Researcher: A lone tryptophan sits in the binding site of our target, a glucose/sorbosone dehydrogenase domain-containing protein from Hyphomicrobiales.

The target sequence is: MRPLAGILGTAWLAFAAGCGTAEARAIRCLFTEPSAILIWRPAARSLTIEDPVTDYPNVRRETVRPVTARRLARGRIDLVAPDGRVLLQLTRDGRGSDGMSDRRYPYSAGNPREQNRDGGCFPVS

The starting minibinder is: DEEEEEELDASEIARFISDDLDAYSEAEVKRIDAEFRFMLVMKNSRSGEEREEAFEEYKEVLEEIQ

The predicted pose of the binder on its target:
């Protein structure tokens, strides 16, 4: 979906069919204690770690790149930083939680740097 | 066998992310994100000013979704 509009332009408009077929490009993970939002973008091989609270209204943000995905037993995947530390653990078990709402998410998640095993993730574009 | 499956390639990752799940819609992602960020500020905030600002940001997102 590339927009456009232009005056003389040419934009696009192209709300082309097909452009919205909801293919996931990232996994977004929510954690409450401690607060964090982790966003894995596989094509970029990156993991962005956000803290929207400590410096509110500024969001503190760190991006680790590259990260490597490793498969473990029972469908678990670990995302590993270049220094070998595991930054995010994911299982597609339908049991994810954000710790603050009644929503359930397709992935349960852990944030081992913060010793938090109670996160939830969902696929996004 | 364990060591040989240590790293996933791009196609394996794509299947893990989308094998039987569609991405959440843009509106749902915005709603979830806005709700969650607002609730985090409310839980961790030290001032009424921060809470009011966070609520206004949340309302703005909800209006944009329409």
């Amino acid at each position: 979906m590339r927009p456009l509009a232009g005056i003389l332009g040419t934009a696009w408009l192209a709300f082309a069919a097909g452009c919205g077929t909801a293919e996931a490009r990232a996994i977004r993970c929510l954690f409450t204690e401690p607060s964090a939002i982790l966003i894995w973008r596989p094509a970029a091989r990156s993991l962005t770690i956000e803290d929207p609270v400590t410096d509110y209204p500024n969001v503190r943000r760190e991006t680790v790149r590259p990260v490597t995905a490793r498969r473990l037993a029972r469908g678990r995947i670990d995302l590993v930083a270049p220094d070998g530390r595991v930054l995010l653990q994911l299982t597609r078990d339908g049991r994810g939680s954000d710790g603050m709402s009644d929503r359930r998410y397709p992935y349960s998640a852990g944030n081992p740097r913060e010793q938090n095993r109670d996160g939830g993730c969902f696929p996004v574009s | 066998d364990e060591e040989e499956e240590e790293e996933l390639d791009a196609s394996e990752i794509a299947r893990f992310i989308s094998d039987d799940l569609d991405a959440y819609s843009e509106a749902e992602v915005k709603r979830i994100d806005a709700e969650f960020r607002f609730m985090l500020v409310m839980k961790n905030s030290r001032s009424g000013e921060e809470r009011e600002e966070a609520f206004e940001e949340y309302k703005e997102v909800l209006e944009e979704i329409q």

Modeller: That is target Trp40, on a strand. Every structure and binding change here is computed, not measured. Mutations are always in the binder, and each trial is compared with the current lead, initially the starting design.

Researcher: Leucine 21 to serine with methionine 39 to valine: tighter, looser or the same?

Modeller: Looser, by prediction. Loop residue Leu21 rests on target Arg92, Pro106 and Tyr107, while serine finds no stable partner. Val39, in the second helix, still meets target Met100, but nearby binder Lys43 loses its packing. Either mutation could be responsible.

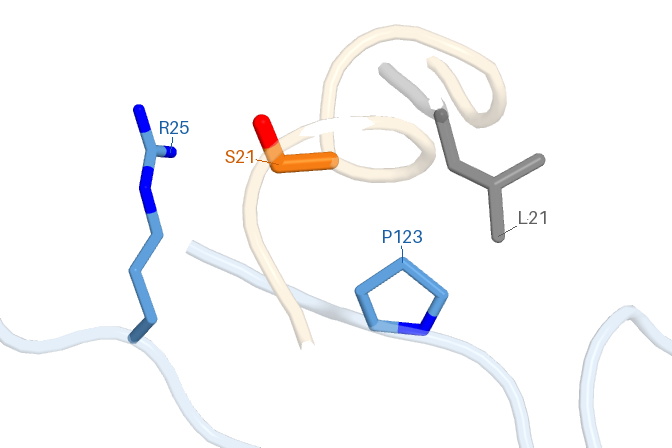
Leucine 21 to serine near target Arg25 and Pro123, with the old side chain gray, the new orange and target residues blue. Only one of the repeated predictions is pictured each time, with dashes for its possible hydrogen bonds; the description keeps to bonds found in a majority of the models.

Researcher: Would glutamate 28 to aspartate impair recognition?

Modeller: No, predicted recognition holds steady. This second-helix glutamate only grazes target Arg103, so shortening it probably sacrifices little.

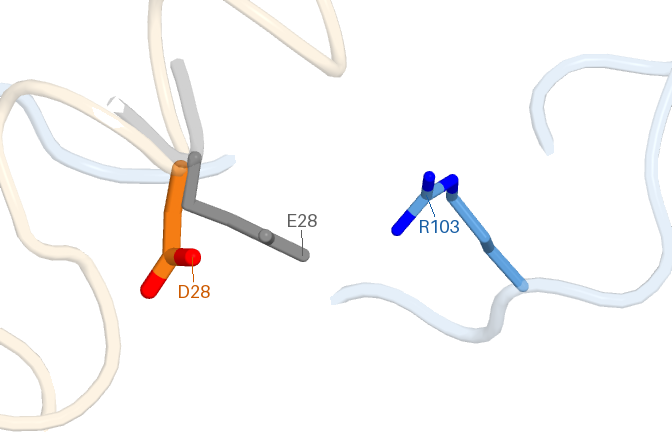
Glutamate 28 to aspartate, with target Arg103.

Researcher: How does leucine 21 to glutamine, with glutamate 53 to phenylalanine, alter the interaction?

Modeller: The modelled interaction is about unaltered. Gln21 gives up the leucine's contacts, while Phe53, in the third helix, keeps target Tyr56 and adds Pro57. Either the ring compensates or Leu21 is dispensable.

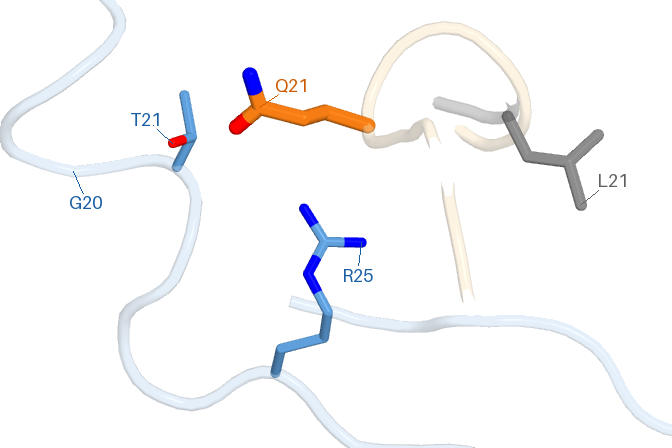
Leucine 21 to glutamine, with target Gly20, Thr21 and Arg25.

Researcher: Is isoleucine 32 to valine a gain-of-binding variant?

Modeller: No, it is predicted to lose binding. Both side chains reach from the second helix to target Arg103, Tyr105 and Phe122. The partners alone don't explain the loss, though the smaller valine may fill that space less snugly.

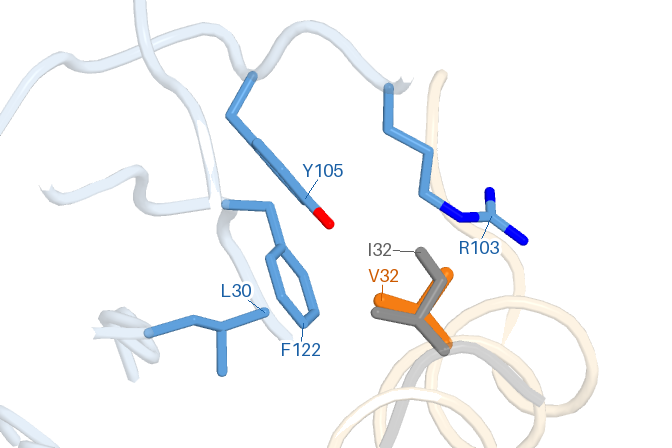
Isoleucine 32 to valine, with target Leu30, Arg103, Tyr105 and Phe122.

Researcher: What is the verdict on glutamate 12 to lysine with aspartate 19 to asparagine?

Modeller: About the same predicted binding. In the first helix, a salt bridge to target Arg71 gives way to like charges side by side. In the following loop, the salt bridge to target Arg92 becomes a backbone hydrogen bond. Neither bridge seems essential, perhaps because water competes for such charges.

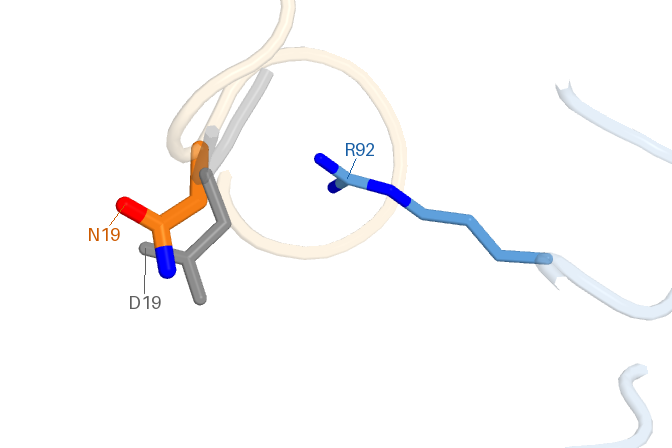
Aspartate 19 to asparagine, with target Arg92.

Researcher: Isoleucine 13 to asparagine would impair recognition. True?

Modeller: True, in the prediction. From the first helix, Ile13 lies against target Trp40, Pro42 and Ala69. Asparagine keeps only Pro42, and binder Leu8 slips off target Ile77. A polar amide is probably a poor match for this nonpolar patch.

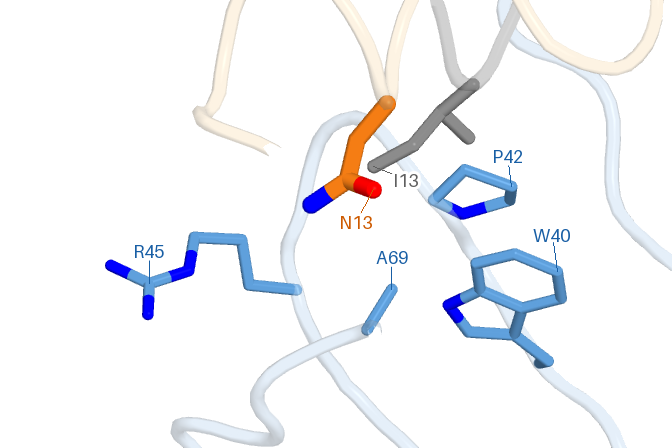
Isoleucine 13 to asparagine, with target Trp40, Pro42, Arg45 and Ala69.

Researcher: What does glutamate 57 to glutamine do to the interaction?

Modeller: It leaves the computed interaction much as it is. The third-helix glutamate hydrogen-bonds to target Tyr56, which glutamine merely brushes. That bond apparently contributes little.

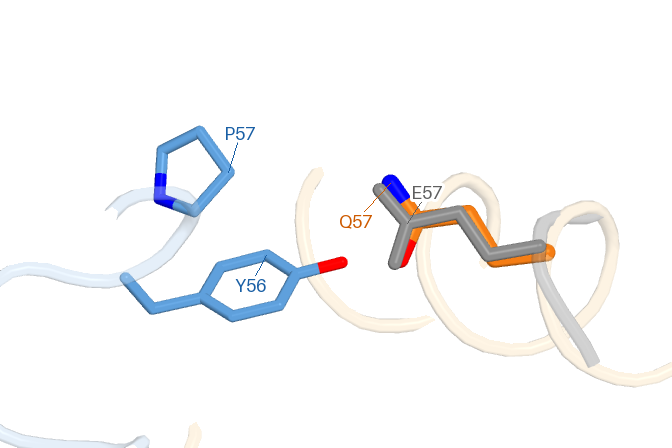
Glutamate 57 to glutamine, with target Tyr56 and Pro57.

Researcher: Does glutamate 6 to histidine gain binding?

Modeller: No, it is predicted to be neutral. In the N-terminal loop, Glu6 only skims the target. Histidine leans on target Arg71 and pairs with it backbone to backbone, but binder Phe16 loses target Trp40, possibly cancelling the benefit. The starting design remains the current lead.

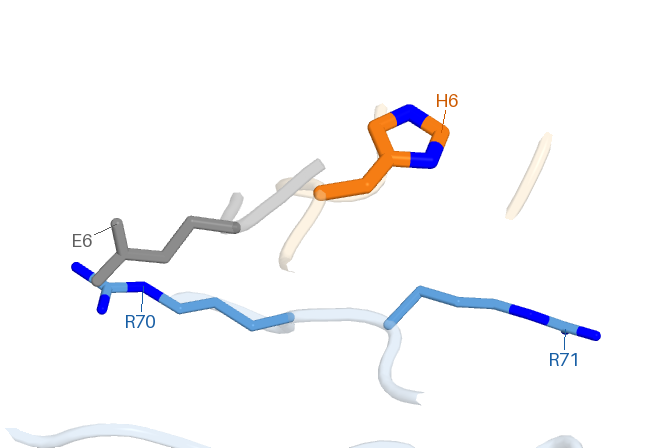
Glutamate 6 to histidine, with target Arg70 and Arg71.

Researcher: Phenylalanine 36 to isoleucine: tighter, looser or the same?

Modeller: Looser, as modelled. The second-helix ring spans target Leu30, Phe31, Ile37, Asp98 and Met100, whereas isoleucine reaches only Leu30 and Asp98. Both are hydrophobic, so the ring's size and flat shape probably matter.

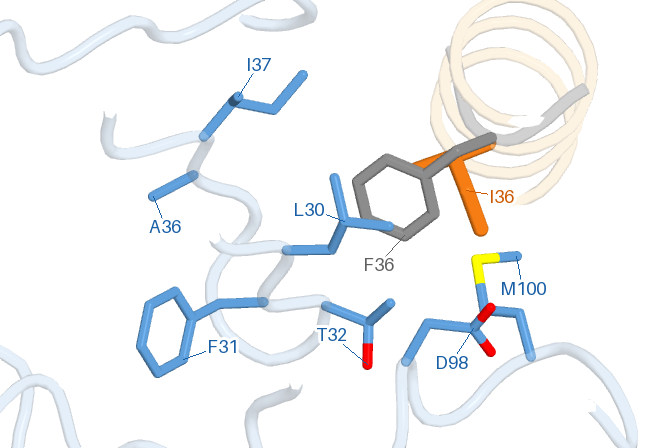
Phenylalanine 36 to isoleucine, with target Leu30, Phe31, Ile37, Asp98 and Met100.

Researcher: Would leucine 8 to methionine impair recognition?

Modeller: No, predicted recognition improves. This loop residue keeps its backbone bond to target Ala69 and its packing on Ala69, Arg71 and Ile77, and now also meets Arg70. A longer, flexible chain may follow that strand better. Binder Ile17 and Leu21 also gain backbone hydrogen bonds to target Arg25. Met8 is carried forward in the current lead.

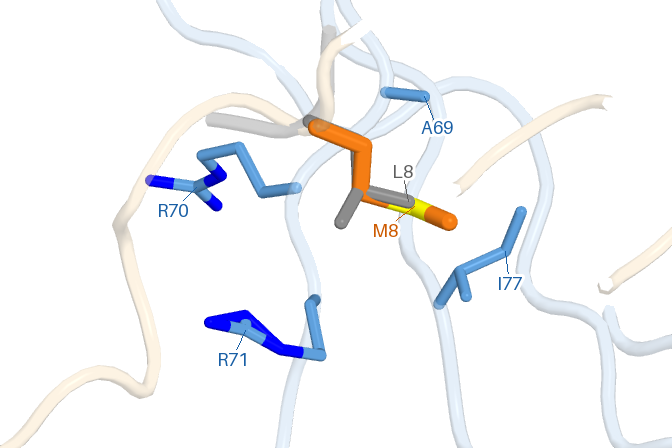
Leucine 8 to methionine, with target Ala69, Arg70, Arg71 and Ile77.

Researcher: How does serine 18 to aspartate, with glutamate 50 to alanine, change the interaction?

Modeller: The predicted interaction is diminished. Ser18, in the first helix, lightly touches the target, while aspartate has no lasting contact. Ala50, in the third helix, still meets target Tyr56. Backbone bonds to target Arg25 and Arg92 disappear around binder position 18, suggesting a local disturbance, but neither mutation is isolated.

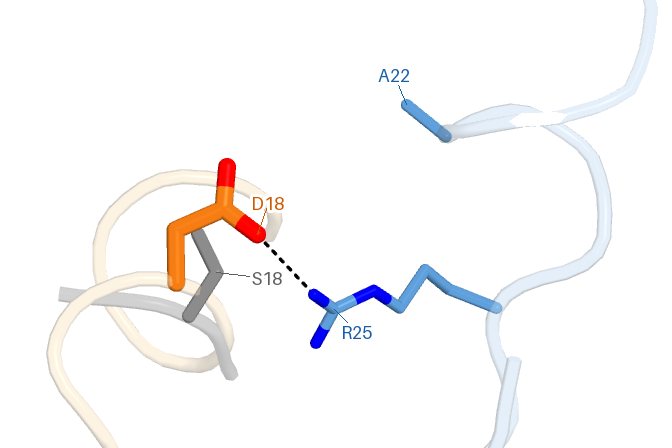
Serine 18 to aspartate, with target Ala22 and Arg25.

Researcher: Should methionine 39 to lysine count as a gain of binding?

Modeller: No, it loses binding in the model. Lysine still lies against target Met100 and even hydrogen-bonds to its backbone, while binder Leu21 loses target Arg92. These contacts don't clearly explain the result. Since the pair containing Val39 also fares worse, a long, uncharged chain may suit this spot.

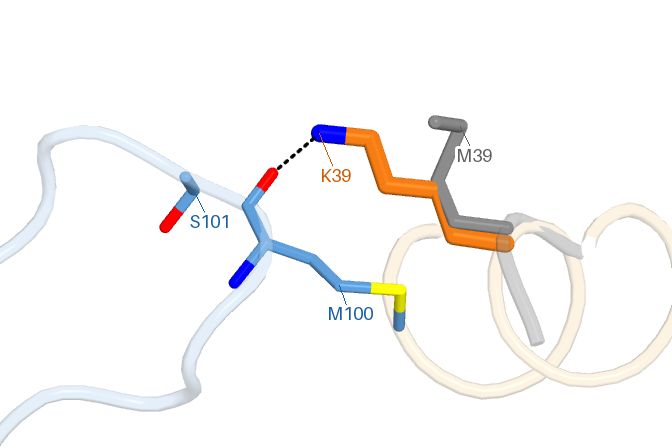
Methionine 39 to lysine, with target Met100 and Ser101.

Researcher: Your verdict on aspartate 19 to glycine with asparagine 44 to phenylalanine?

Modeller: Tighter, by prediction. Gly19 gives up a backbone bond to target Arg92. In the second helix, position 44 trades target Val53 for Thr32, Glu33 and Ser35, although binder Lys43 loses its salt bridge to Glu33. The ring's broader coverage is a plausible cause, but the credit can't be divided. Both mutations join Met8 in the current lead.

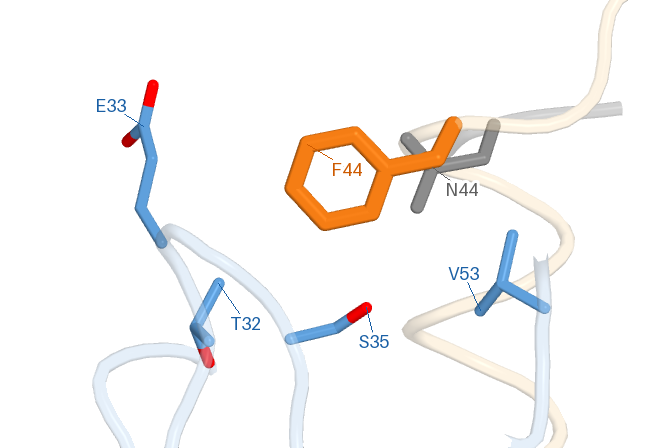
Asparagine 44 to phenylalanine, with target Thr32, Glu33, Ser35 and Val53.

Researcher: Phenylalanine 16 to glycine would impair recognition. True?

Modeller: True, modelled recognition suffers. This first-helix ring nestles among target Trp40, Ile77, Leu90, Arg92 and Tyr107. Glycine retains only a backbone bond to Arg92. It presumably leaves a largely hydrophobic hollow empty and may also loosen the helix.

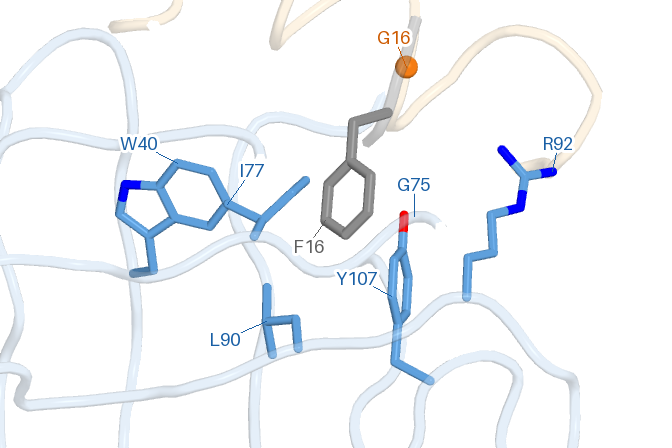
Phenylalanine 16 to glycine, with target Trp40, Ile77, Leu90, Arg92 and Tyr107.

Researcher: How does alanine 23 to isoleucine affect the interaction?

Modeller: It is predicted to stay about the same. The loop alanine touches target Arg25 and Val124, and isoleucine settles on neither. Binder Asp20 picks up target Pro106 and Pro123, so the loop may simply rearrange.

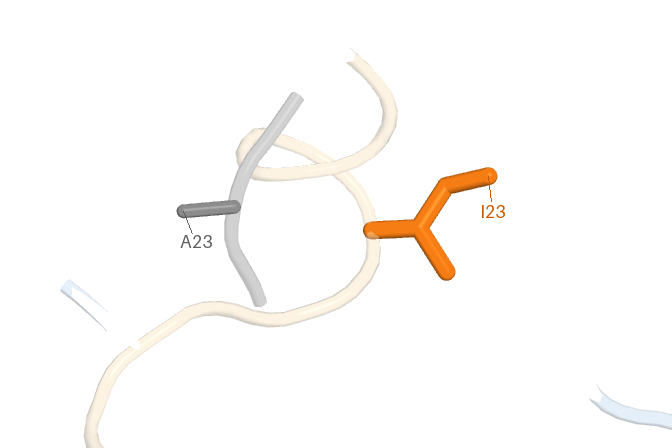
Alanine 23 to isoleucine, with no target residue close enough to be drawn.

Researcher: Is tyrosine 24 to glycine a gain-of-binding variant?

Modeller: No, a loss is predicted. Tyr24 packs against target Pro106, Phe122 and Pro123 and pairs with the backbone of Pro123. Glycine keeps none of this, and neighbouring binder residues release target Arg25. Aromatic rings sit well against prolines, and this one probably anchors the loop.

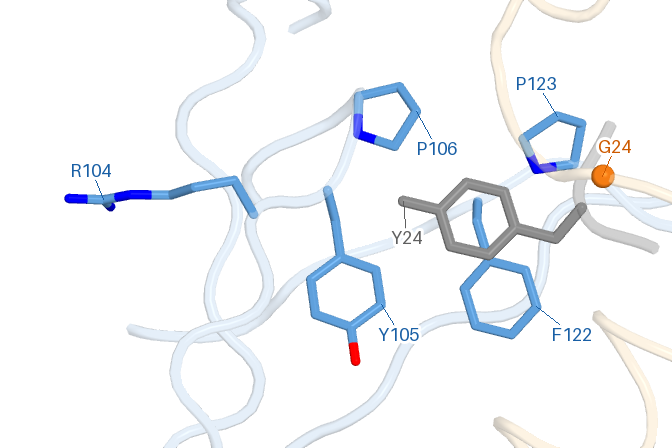
Tyrosine 24 to glycine, with target Pro106, Phe122 and Pro123.

Researcher: Which design comes out best overall?

Modeller: The one combining leucine 8 to methionine, aspartate 19 to glycine and asparagine 44 to phenylalanine. It is predicted to bind better than the start, with a confidently modelled interface.

Its sequence is: DEEEEEEMDASEIARFISGDLDAYSEAEVKRIDAEFRFMLVMKFSRSGEEREEAFEEYKEVLEEIQ

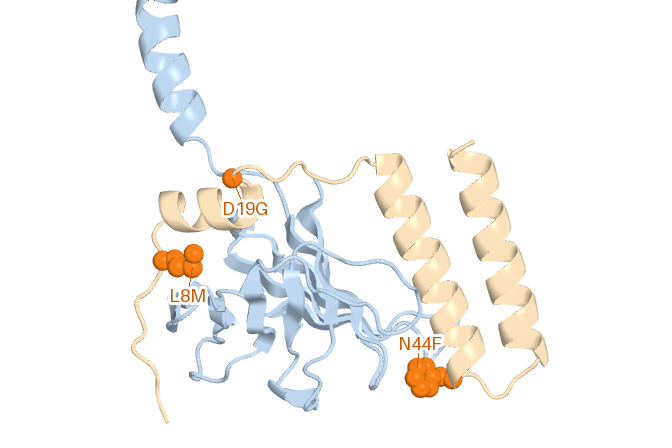
The final complex, with the target pale blue, the binder pale orange and side chains that differ from the start as orange spheres.

Researcher: So what does this target want from a binder?

Modeller: The predictions favor large nonpolar side chains that fit closely. On the binder, Ile13 and Phe16 cover the patch around target Trp40, Tyr24 meets target Pro106 and Pro123, Ile32 lies against target Tyr105 and Phe122, and Phe36 spans target Leu30 to Met100. Methionine is favored at binder positions 8 and 39. Phe44 is favored together with Gly19, though neither is tested alone.

The predictions argue against shrinking those anchors, making position 13 polar or putting lysine at 39. Binder positions 6, 23, 28 and 57 tolerate the mutations tried, and the salt bridges from 12 and 19 appear expendable. An added hydrogen bond alone is no reason to expect tighter binding.